Interviewer: What surface does the binder cover?

Designer: A largely helical patch, with adjoining loops, on a bacterial two-component response regulator. The binder is a nanobody.

Interviewer: The target sequence is: MRKFKSILLIDDDETSNFISEVIIKKLGITETISTVKNGVEALNFVSNNCTINCAPTCPQIIFLDLHMPVMDGFDFLKELKKQMPLYTQKFKIFVLSSSNNPADITKTKDFDVEGYIVKPLSQEKISMLLEDVA

The starting nanobody, our first parent sequence, is: QVQLQESGGGLVQAGGSLRLSCAASGSILKFNVMGWYRQAPGKQRELVAHSITESSPKYADSVKGRFTISRDNAKNTVYLQMNSLKPEDTAVYYCNAQIYYPGSPPDDYWGQGTQVTVSS

This is the structural model for those sequences.
């Protein structure tokens, strides 16, 4: 199983973040897990940690919720592309959302995301994702 | 600390235009929410418009198509262009900045307000 230095959870739901953290820790796939609660916090986090080469706090994997206060996941992706047009060279983004609405799934195809995961996160779902990223 | 300085208010005839400015000084993150609220006499303060750095702005329904928010990120300054002004736009306009630190509660800053009066 591949091991990462850092995974970022972008989600305002504390329960979802707790479940995801428990599952990620159980798999032992990363050294650190960071959590931010909206798209603006996320932009400041990646801007501070990913603009200079190889910072250990720059996440390699991002789990992104779509429906958040202040700046939602779609607006985050739009702004991220403007700020970091080559972000796919630094990290991989997976949408992690309670929505199974086909409109939301279709809308994510307009962005450079690696996949769409319906909550909750599980060991099986992460294992399948890691095989594709490897 | 962040300090907000508003300017550009005044008296204008209905159908006229005004441009408000708000400059932020102090410790501010690259990405923040800046915008404008207004409070008419006897009313509660309401959102007019806000903008996140490099993101699409959001507007109250009552001002869509008439007001335009814009930003100069190098100066940490937000502008509100108000066109086709109506007497019901009369209010004190307040600048607001919300600073979202990762892992912390947001900080919320307000200007002193600038009066906009629209006469019939």
């Amino acid at each position: 199983m591949r091991k990462f230095k850092s995974i970022l959870l972008i989600d305002d739901d504390e329960t979802s973040n707790f479940i995801s953290e428990v599952i990620i820790k159980k798999l032992g796939i990363t050294e650190t897990i960071s959590t931010v609660k909206n798209g603006v916090e996320a932009l400041n986090f990646v801007s501070n940690n990913c603009t200079i080469n190889c910072a250990p706090t720059c996440p390699q994997i991002i789990f992104l919720d779509l429906h958040m206060p202040v700046m939602d996941g779609f607006d985050f992706l739009k702004e991220l592309k403007k700020q970091m047009p080559l972000y796919t060279q630094k990290f991989k983004i997976f949408v992690l959302s309670s929505s199974n609405n086909p409109a939301d799934i279709t809308k994510t195809k307009d962005f450079d995301v690696e996949g769409y995961i319906v909550k909750p996160l599980s060991q099986e779902k992460i294992s399948m994702l890691l095989e594709d990223v490897a | 600390q962040v300090q907000l300085q508003e300017s550009g208010g005044g008296l204008v005839q209905a159908g006229g235009s005004l441009r408000l400015s708000c400059a932020a000084s102090g410790s501010i993150l690259k990405f923040n929410v800046m915008g404008w609220y207004r409070q008419a006499p006897g009313k509660q303060r309401e959102l007019v418009a806000h903008s996140i750095t490099e993101s699409s702005p959001k507007y109250a329904d009552s001002v869509k198509g008439r007001f335009t928010i814009s930003r100069d990120n190098a100066k940490n300054t937000v502008y509100l262009q108000m066109n086709s002004l109506k007497p019901e736009d009369t209010a004190v306009y307040y600048c607001n900045a919300q600073i979202y630190y990762p892992g912390s509660p947001p900080d919320d800053y307000w200007g002193q307000g600038t009066q906009v009066t629209v006469s019939s």

How do they meet?

Designer: The nanobody's CDR1 lies against target Leu43, Asn44 and Gln83, CDR2 against Val40 and Met71, and CDR3 against Val40, Glu41, Asn44, Phe45 and Val70. All structures and binding changes here are computed, not measured.

Interviewer: What does L29S/P57T do?

Designer: Predicted binding is greatly reduced. Leu29 in CDR1 rests against target Asn44, while Pro57 in CDR2 has no steady contact. The mutant cannot be placed reliably, and the pair does not tell us which mutation is responsible.

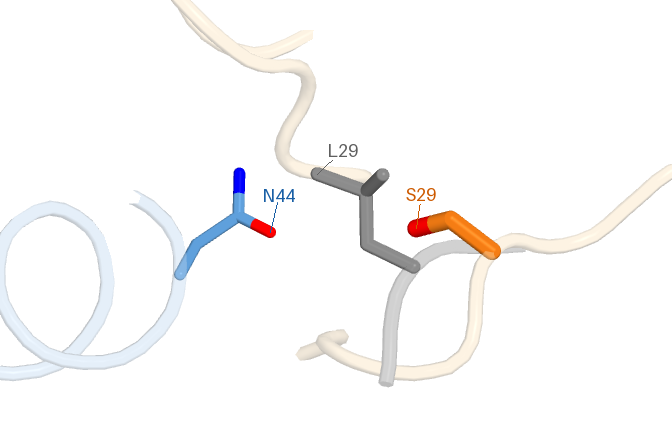
Binder mutation L29S is shown beside target Asn44, with the old side chain gray, the new one orange and the target blue. These views use one predicted model apiece and draw its polar contacts as dashes; the text goes by what most predictions agree on, which may be fewer bonds.

Interviewer: And L29V/Y100P?

Designer: It ranks far worse, with no dependable binding geometry. Besides shortening Leu29, it removes a CDR3 tyrosine that covers target Val40, Glu41 and Val70 and hydrogen-bonds through its backbone to Asn44. Proline lacks both the aromatic ring and a backbone NH, though either mutation could be responsible.

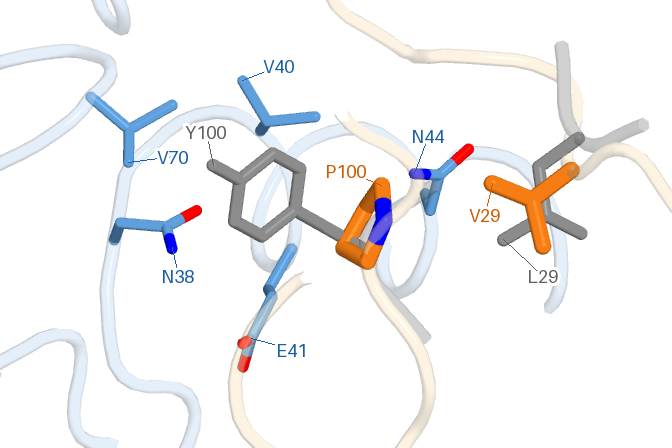
Y100P and L29V are shown with target Asn38, Val40, Glu41, Asn44 and Val70.

Interviewer: How does F31Y/I52F fare?

Designer: Computed binding goes down sharply. In the parent sequence, Phe31 in CDR1 sits against target Leu43, Asn44 and Gln83, and Ile52 in CDR2 against Val40 and Met71. Both replacements are bulkier and may crowd the interface, but the mutant's placement is too uncertain to tell.

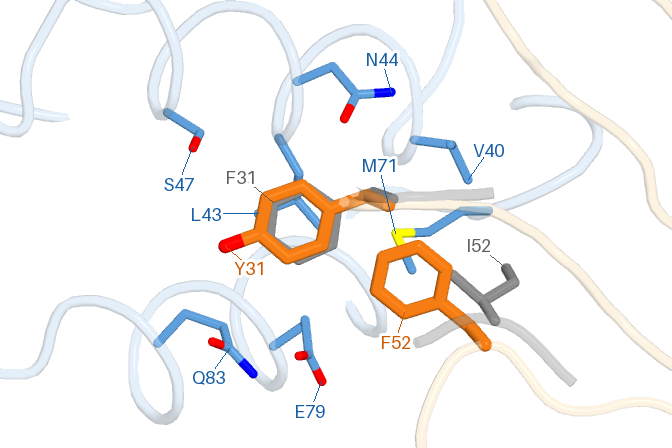
F31Y and I52F appear among target Val40, Leu43, Asn44, Met71 and Gln83.

Interviewer: What about F31V/E54N?

Designer: The calculation strongly disfavors it and finds no convincing pose. Valine probably cannot span the surface under Phe31's ring. Glu54 in CDR2 only grazes target Lys82, although losing its charge may also matter.

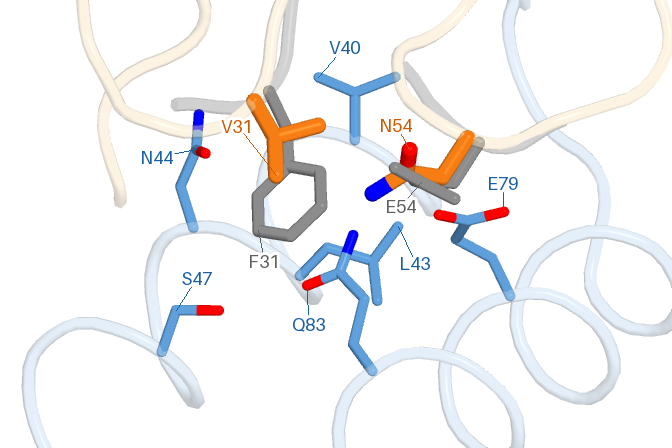
F31V and E54N are drawn with target Leu43, Asn44, Glu79 and Gln83.

Interviewer: And S55D?

Designer: Predicted binding is essentially unchanged. Ser55 in CDR2 brushes target Glu79, whereas aspartate forms a salt bridge with target Lys82. Repulsion from Glu79 may offset that gain. The starting nanobody remains the parent sequence.

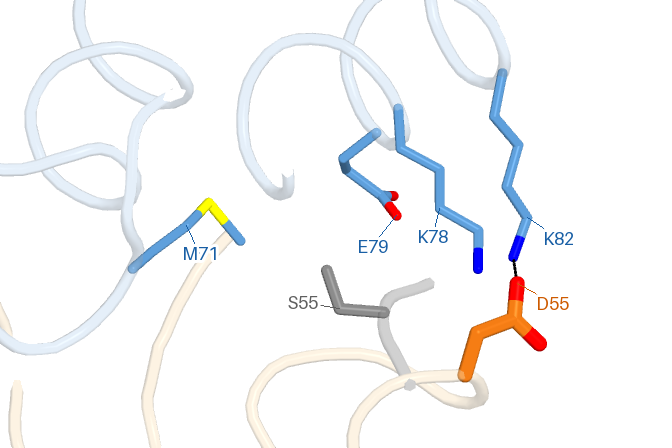
S55D is shown near target Met71, Lys78, Glu79 and Lys82.

Interviewer: What happens with L29G?

Designer: It is predicted to impair binding severely, leaving no reliable pose. This single mutation shows that binder Leu29 matters. Glycine removes the side chain resting on target Asn44 and may also loosen CDR1.

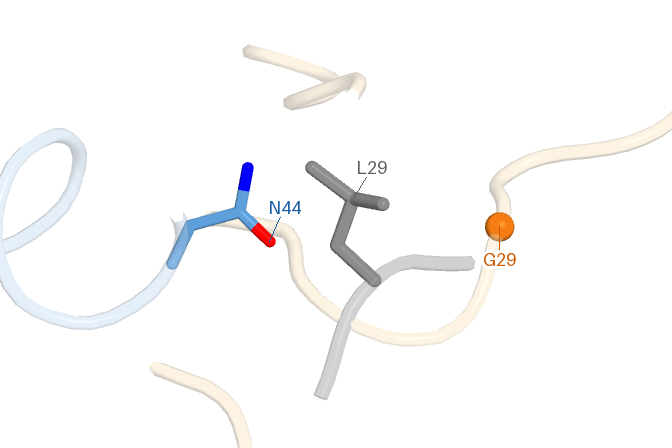
L29G is drawn beside target Asn44.

Interviewer: How about Y101R?

Designer: Computed binding goes up, and this mutant becomes the parent sequence. Either side chain at this CDR3 position only skims target Glu41. However, binder Pro102 now leans on Glu41 and Gly103 gains a backbone hydrogen bond to it, while binder Ile52 loses its contact with target Met71. Arginine may help settle the loop near the acidic glutamate, without forming a salt bridge.

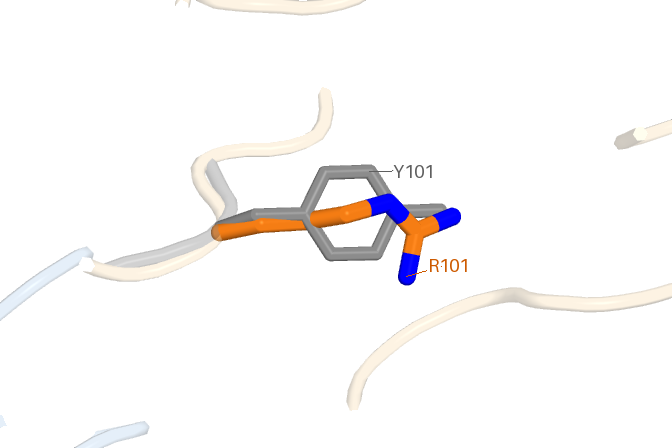
Y101R is shown with no target residue close enough to draw.

Interviewer: What does S56I/D108N do?

Designer: Predicted binding is greatly improved, so both mutations join the parent sequence. Ser56 in CDR2 has no steady contact, but isoleucine reaches target Asp75. Binder Ile52 regains target Met71 and binder Ser55 gains a hydrogen bond to target Glu79, while binder Lys30 loses its bond to target Gln83. Position 108 in CDR3 has no steady contact before or after. Better seating of CDR2 is a plausible explanation, but neither mutation is tested alone.

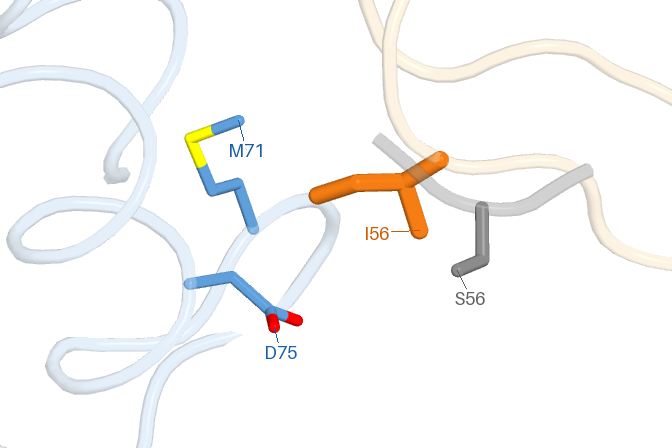
S56I appears with target Met71 and Asp75.

Interviewer: And K30Q/T53N?

Designer: It ranks worse. Lys30 in CDR1 now only brushes target Asn44, Ser47 and Gln83, and glutamine adds a hydrogen bond to Ser47. Position 53 in CDR2 stays in slight contact with target Leu43, Met71 and Glu79. Meanwhile, binder Ser55 loses a hydrogen bond to target Lys82, which may outweigh the gain.

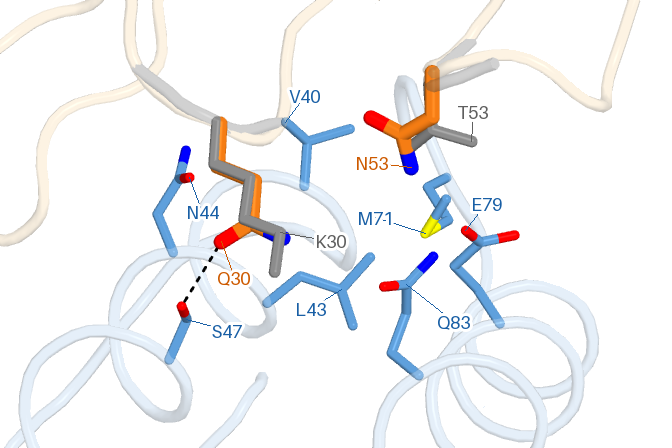
K30Q and T53N are shown with target Leu43, Asn44, Ser47, Met71, Glu79 and Gln83.

Interviewer: What about L29S by itself?

Designer: Computed binding drops steeply. Serine scarcely reaches target Asn44. Binder Lys30 gains a backbone hydrogen bond there, but binder Tyr100 loses its own, along with its contact with target Val70, and binder Pro102 comes off Asn44. Leucine therefore seems to support CDR3's fit as well as making its own contact.

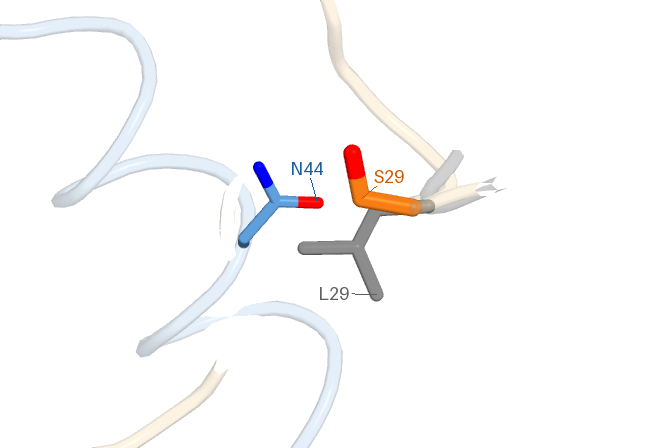
L29S is shown next to target Asn44.

Interviewer: How does L29P/I56Y fare?

Designer: Predicted binding is reduced. Tyrosine spreads across target Met71, Asp75 and Glu79, hydrogen-bonding to Glu79's side chain and backbone, and binder Lys30 regains its bond to target Gln83. But binder Ser55 loses its bond to Glu79, and proline hardly meets target Asn44. Losing Leu29 is the likely cost, given the single mutants there, so tyrosine's own value stays unknown.

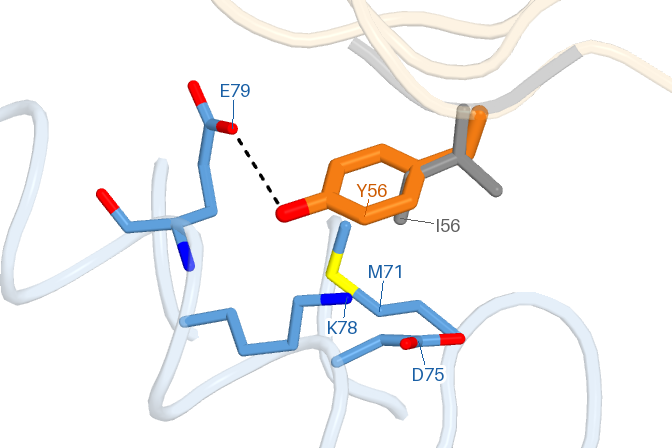
I56Y is drawn with target Met71, Asp75, Lys78 and Glu79.

Interviewer: And S55M?

Designer: It is disfavored by the calculation. Binder Ser55 hydrogen-bonds to target Glu79 and Lys82, whereas methionine simply lies against Glu79. Binder Thr53 gains contact with target Met71, but these charged neighbors appear better served by a hydroxyl, which can both donate and accept hydrogen bonds.

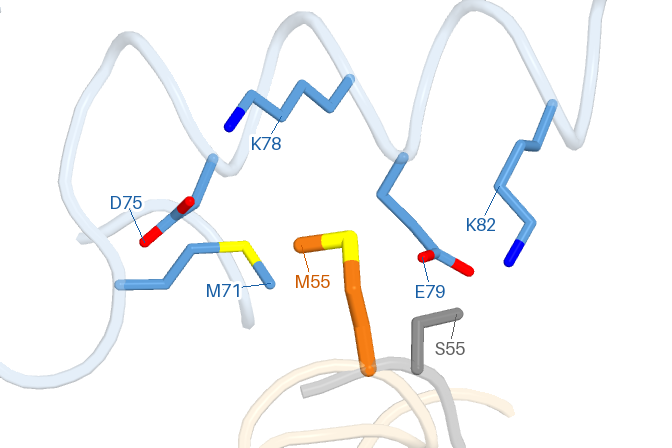
S55M appears among target Met71, Asp75, Lys78, Glu79 and Lys82.

Interviewer: What happens with K30H/T53I?

Designer: It ranks about the same, so the parent sequence stays. Histidine only grazes target Asn44, while isoleucine fits more closely than threonine against target Leu43, Met71 and Glu79. Binder Ser55 loses its bond to target Lys82, perhaps canceling the benefit of that packing.

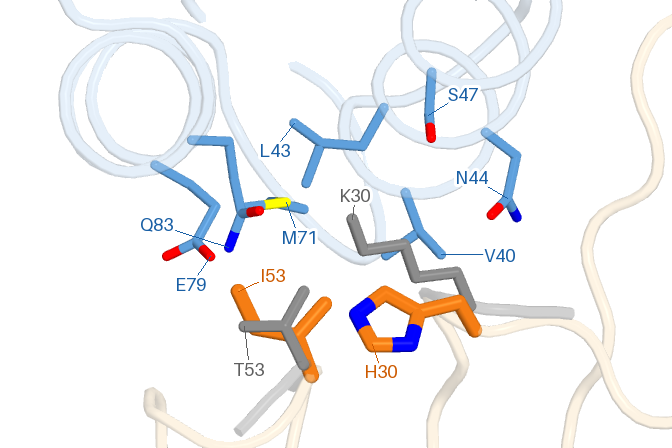
T53I and K30H are shown with target Leu43, Asn44, Met71 and Glu79.

Interviewer: How about F31L/T53K?

Designer: This pair is predicted to impair binding greatly. It removes the binder's aromatic ring from target Leu43, Asn44 and Gln83, and introduces a charge near hydrophobic Leu43 and Met71. Either could hurt, and the mutant has no trustworthy pose to inspect.

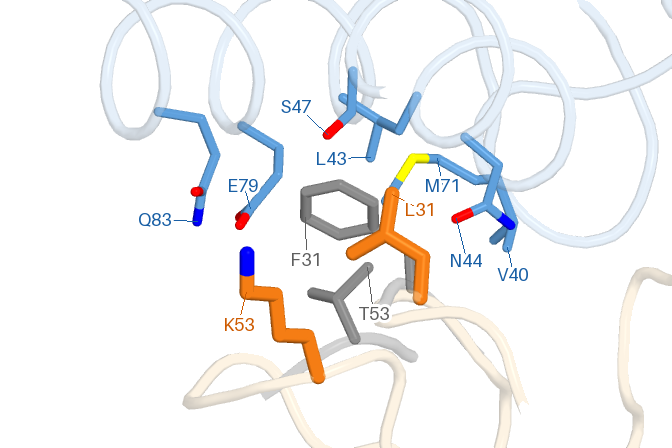
F31L and T53K are laid onto the parent's pose near target Leu43, Asn44, Met71, Glu79 and Gln83.

Interviewer: And F31L alone?

Designer: It ranks far worse, again without a reliable placement, so changing binder Phe31 is enough. Leucine is also hydrophobic, which suggests that this site needs the ring's size and flat shape.

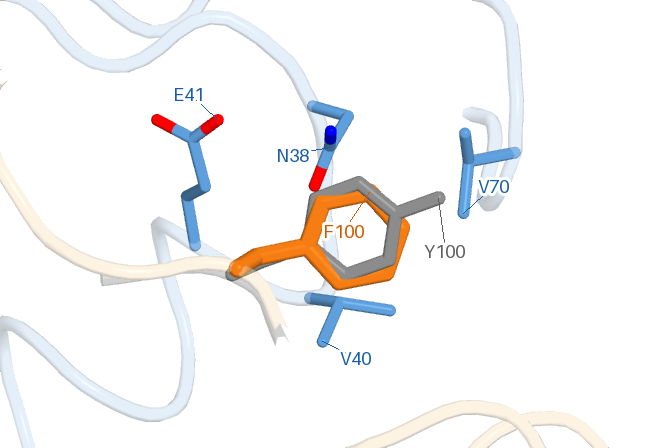
Y100F, from a separate mutant, is shown with target Asn38, Val40, Glu41 and Val70.

Interviewer: That separate mutant is I52L/Y100F, which comes just before F31L in the series. How does it compare with the same parent sequence?

Designer: Predicted binding is greatly reduced. Leucine still meets target Met71, and phenylalanine still covers target Val40, Glu41 and Val70. But position 100 loses its backbone bond to target Asn44, and binder Pro102 leaves Asn44 and Phe45. New contacts, binder Thr53 against target Glu79 and a salt bridge from binder Lys58 to target Asp75, do not compensate. CDR3 appears to shift, though either mutation could cause that. Unlike F31L, this mutant keeps a pose that can be interpreted.

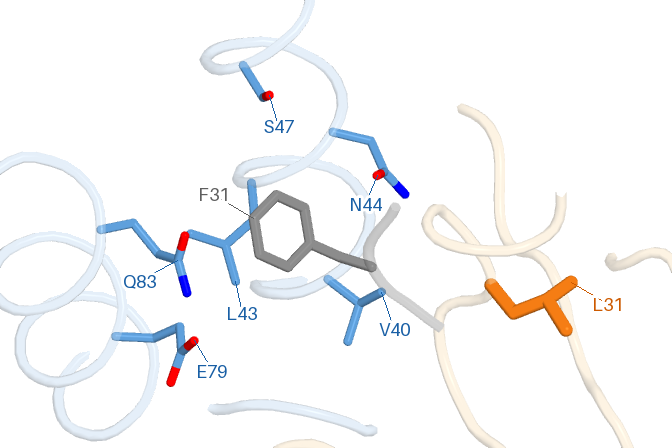
F31L is laid onto the parent's pose near target Leu43, Asn44 and Gln83.

Interviewer: What does P102K do?

Designer: Computed binding goes down sharply. Pro102 in CDR3 nestles against target Glu41, Asn44 and Phe45, whereas lysine keeps only Phe45 and reaches Val36. Binder Tyr100 loses its backbone bond to Asn44, although binder Thr53 gains packing and a hydrogen bond with target Glu79. Proline's rigidity probably helps hold the loop in place.

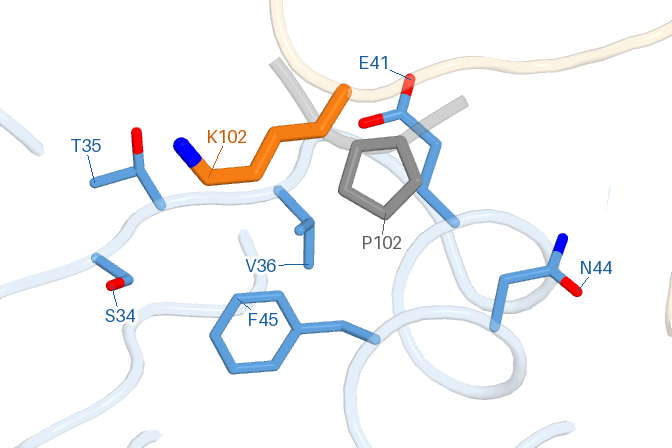
P102K is shown with target Val36, Glu41, Asn44 and Phe45.

Interviewer: Which design ranks best overall?

Designer: Y101R/S56I/D108N, which ranks far better than the start and has a confidently predicted interface. Its sequence is: QVQLQESGGGLVQAGGSLRLSCAASGSILKFNVMGWYRQAPGKQRELVAHSITESIPKYADSVKGRFTISRDNAKNTVYLQMNSLKPEDTAVYYCNAQIYRPGSPPDNYWGQGTQVTVSS

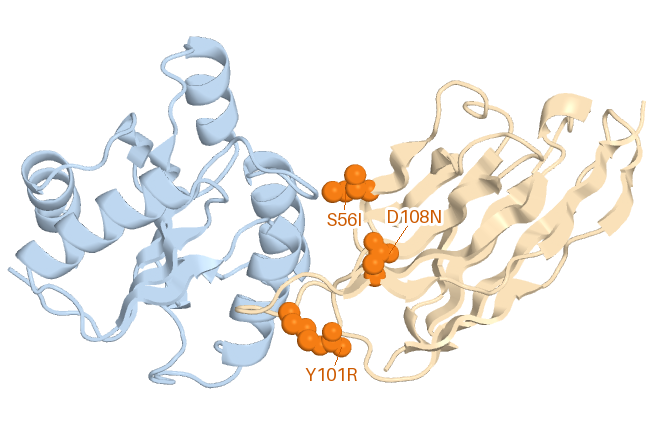
The whole complex shows the target in pale blue and the binder in pale orange, with Ile56, Arg101 and Asn108 as orange spheres.

Interviewer: What does this target want from a binder?

Designer: The predictions favor enclosing target Asn44 with binder Leu29, Phe31, Tyr100 and Pro102: a full-sized aliphatic side chain, two aromatic residues that also make backbone hydrogen bonds, and a rigid proline. They favor arginine at binder position 101, with the neighboring loop against target Glu41. In CDR2, they favor a small hydroxyl at 55 for target Glu79 and Lys82, Ile52 against target Met71, and Ile56 against target Asp75, though Ile56's gain is seen only alongside D108N.

They disfavor shrinking Leu29, replacing Phe31, or putting lysine at 102 or methionine at 55. Extra contacts do not reliably improve predicted binding, particularly when the grip around target Asn44 loosens.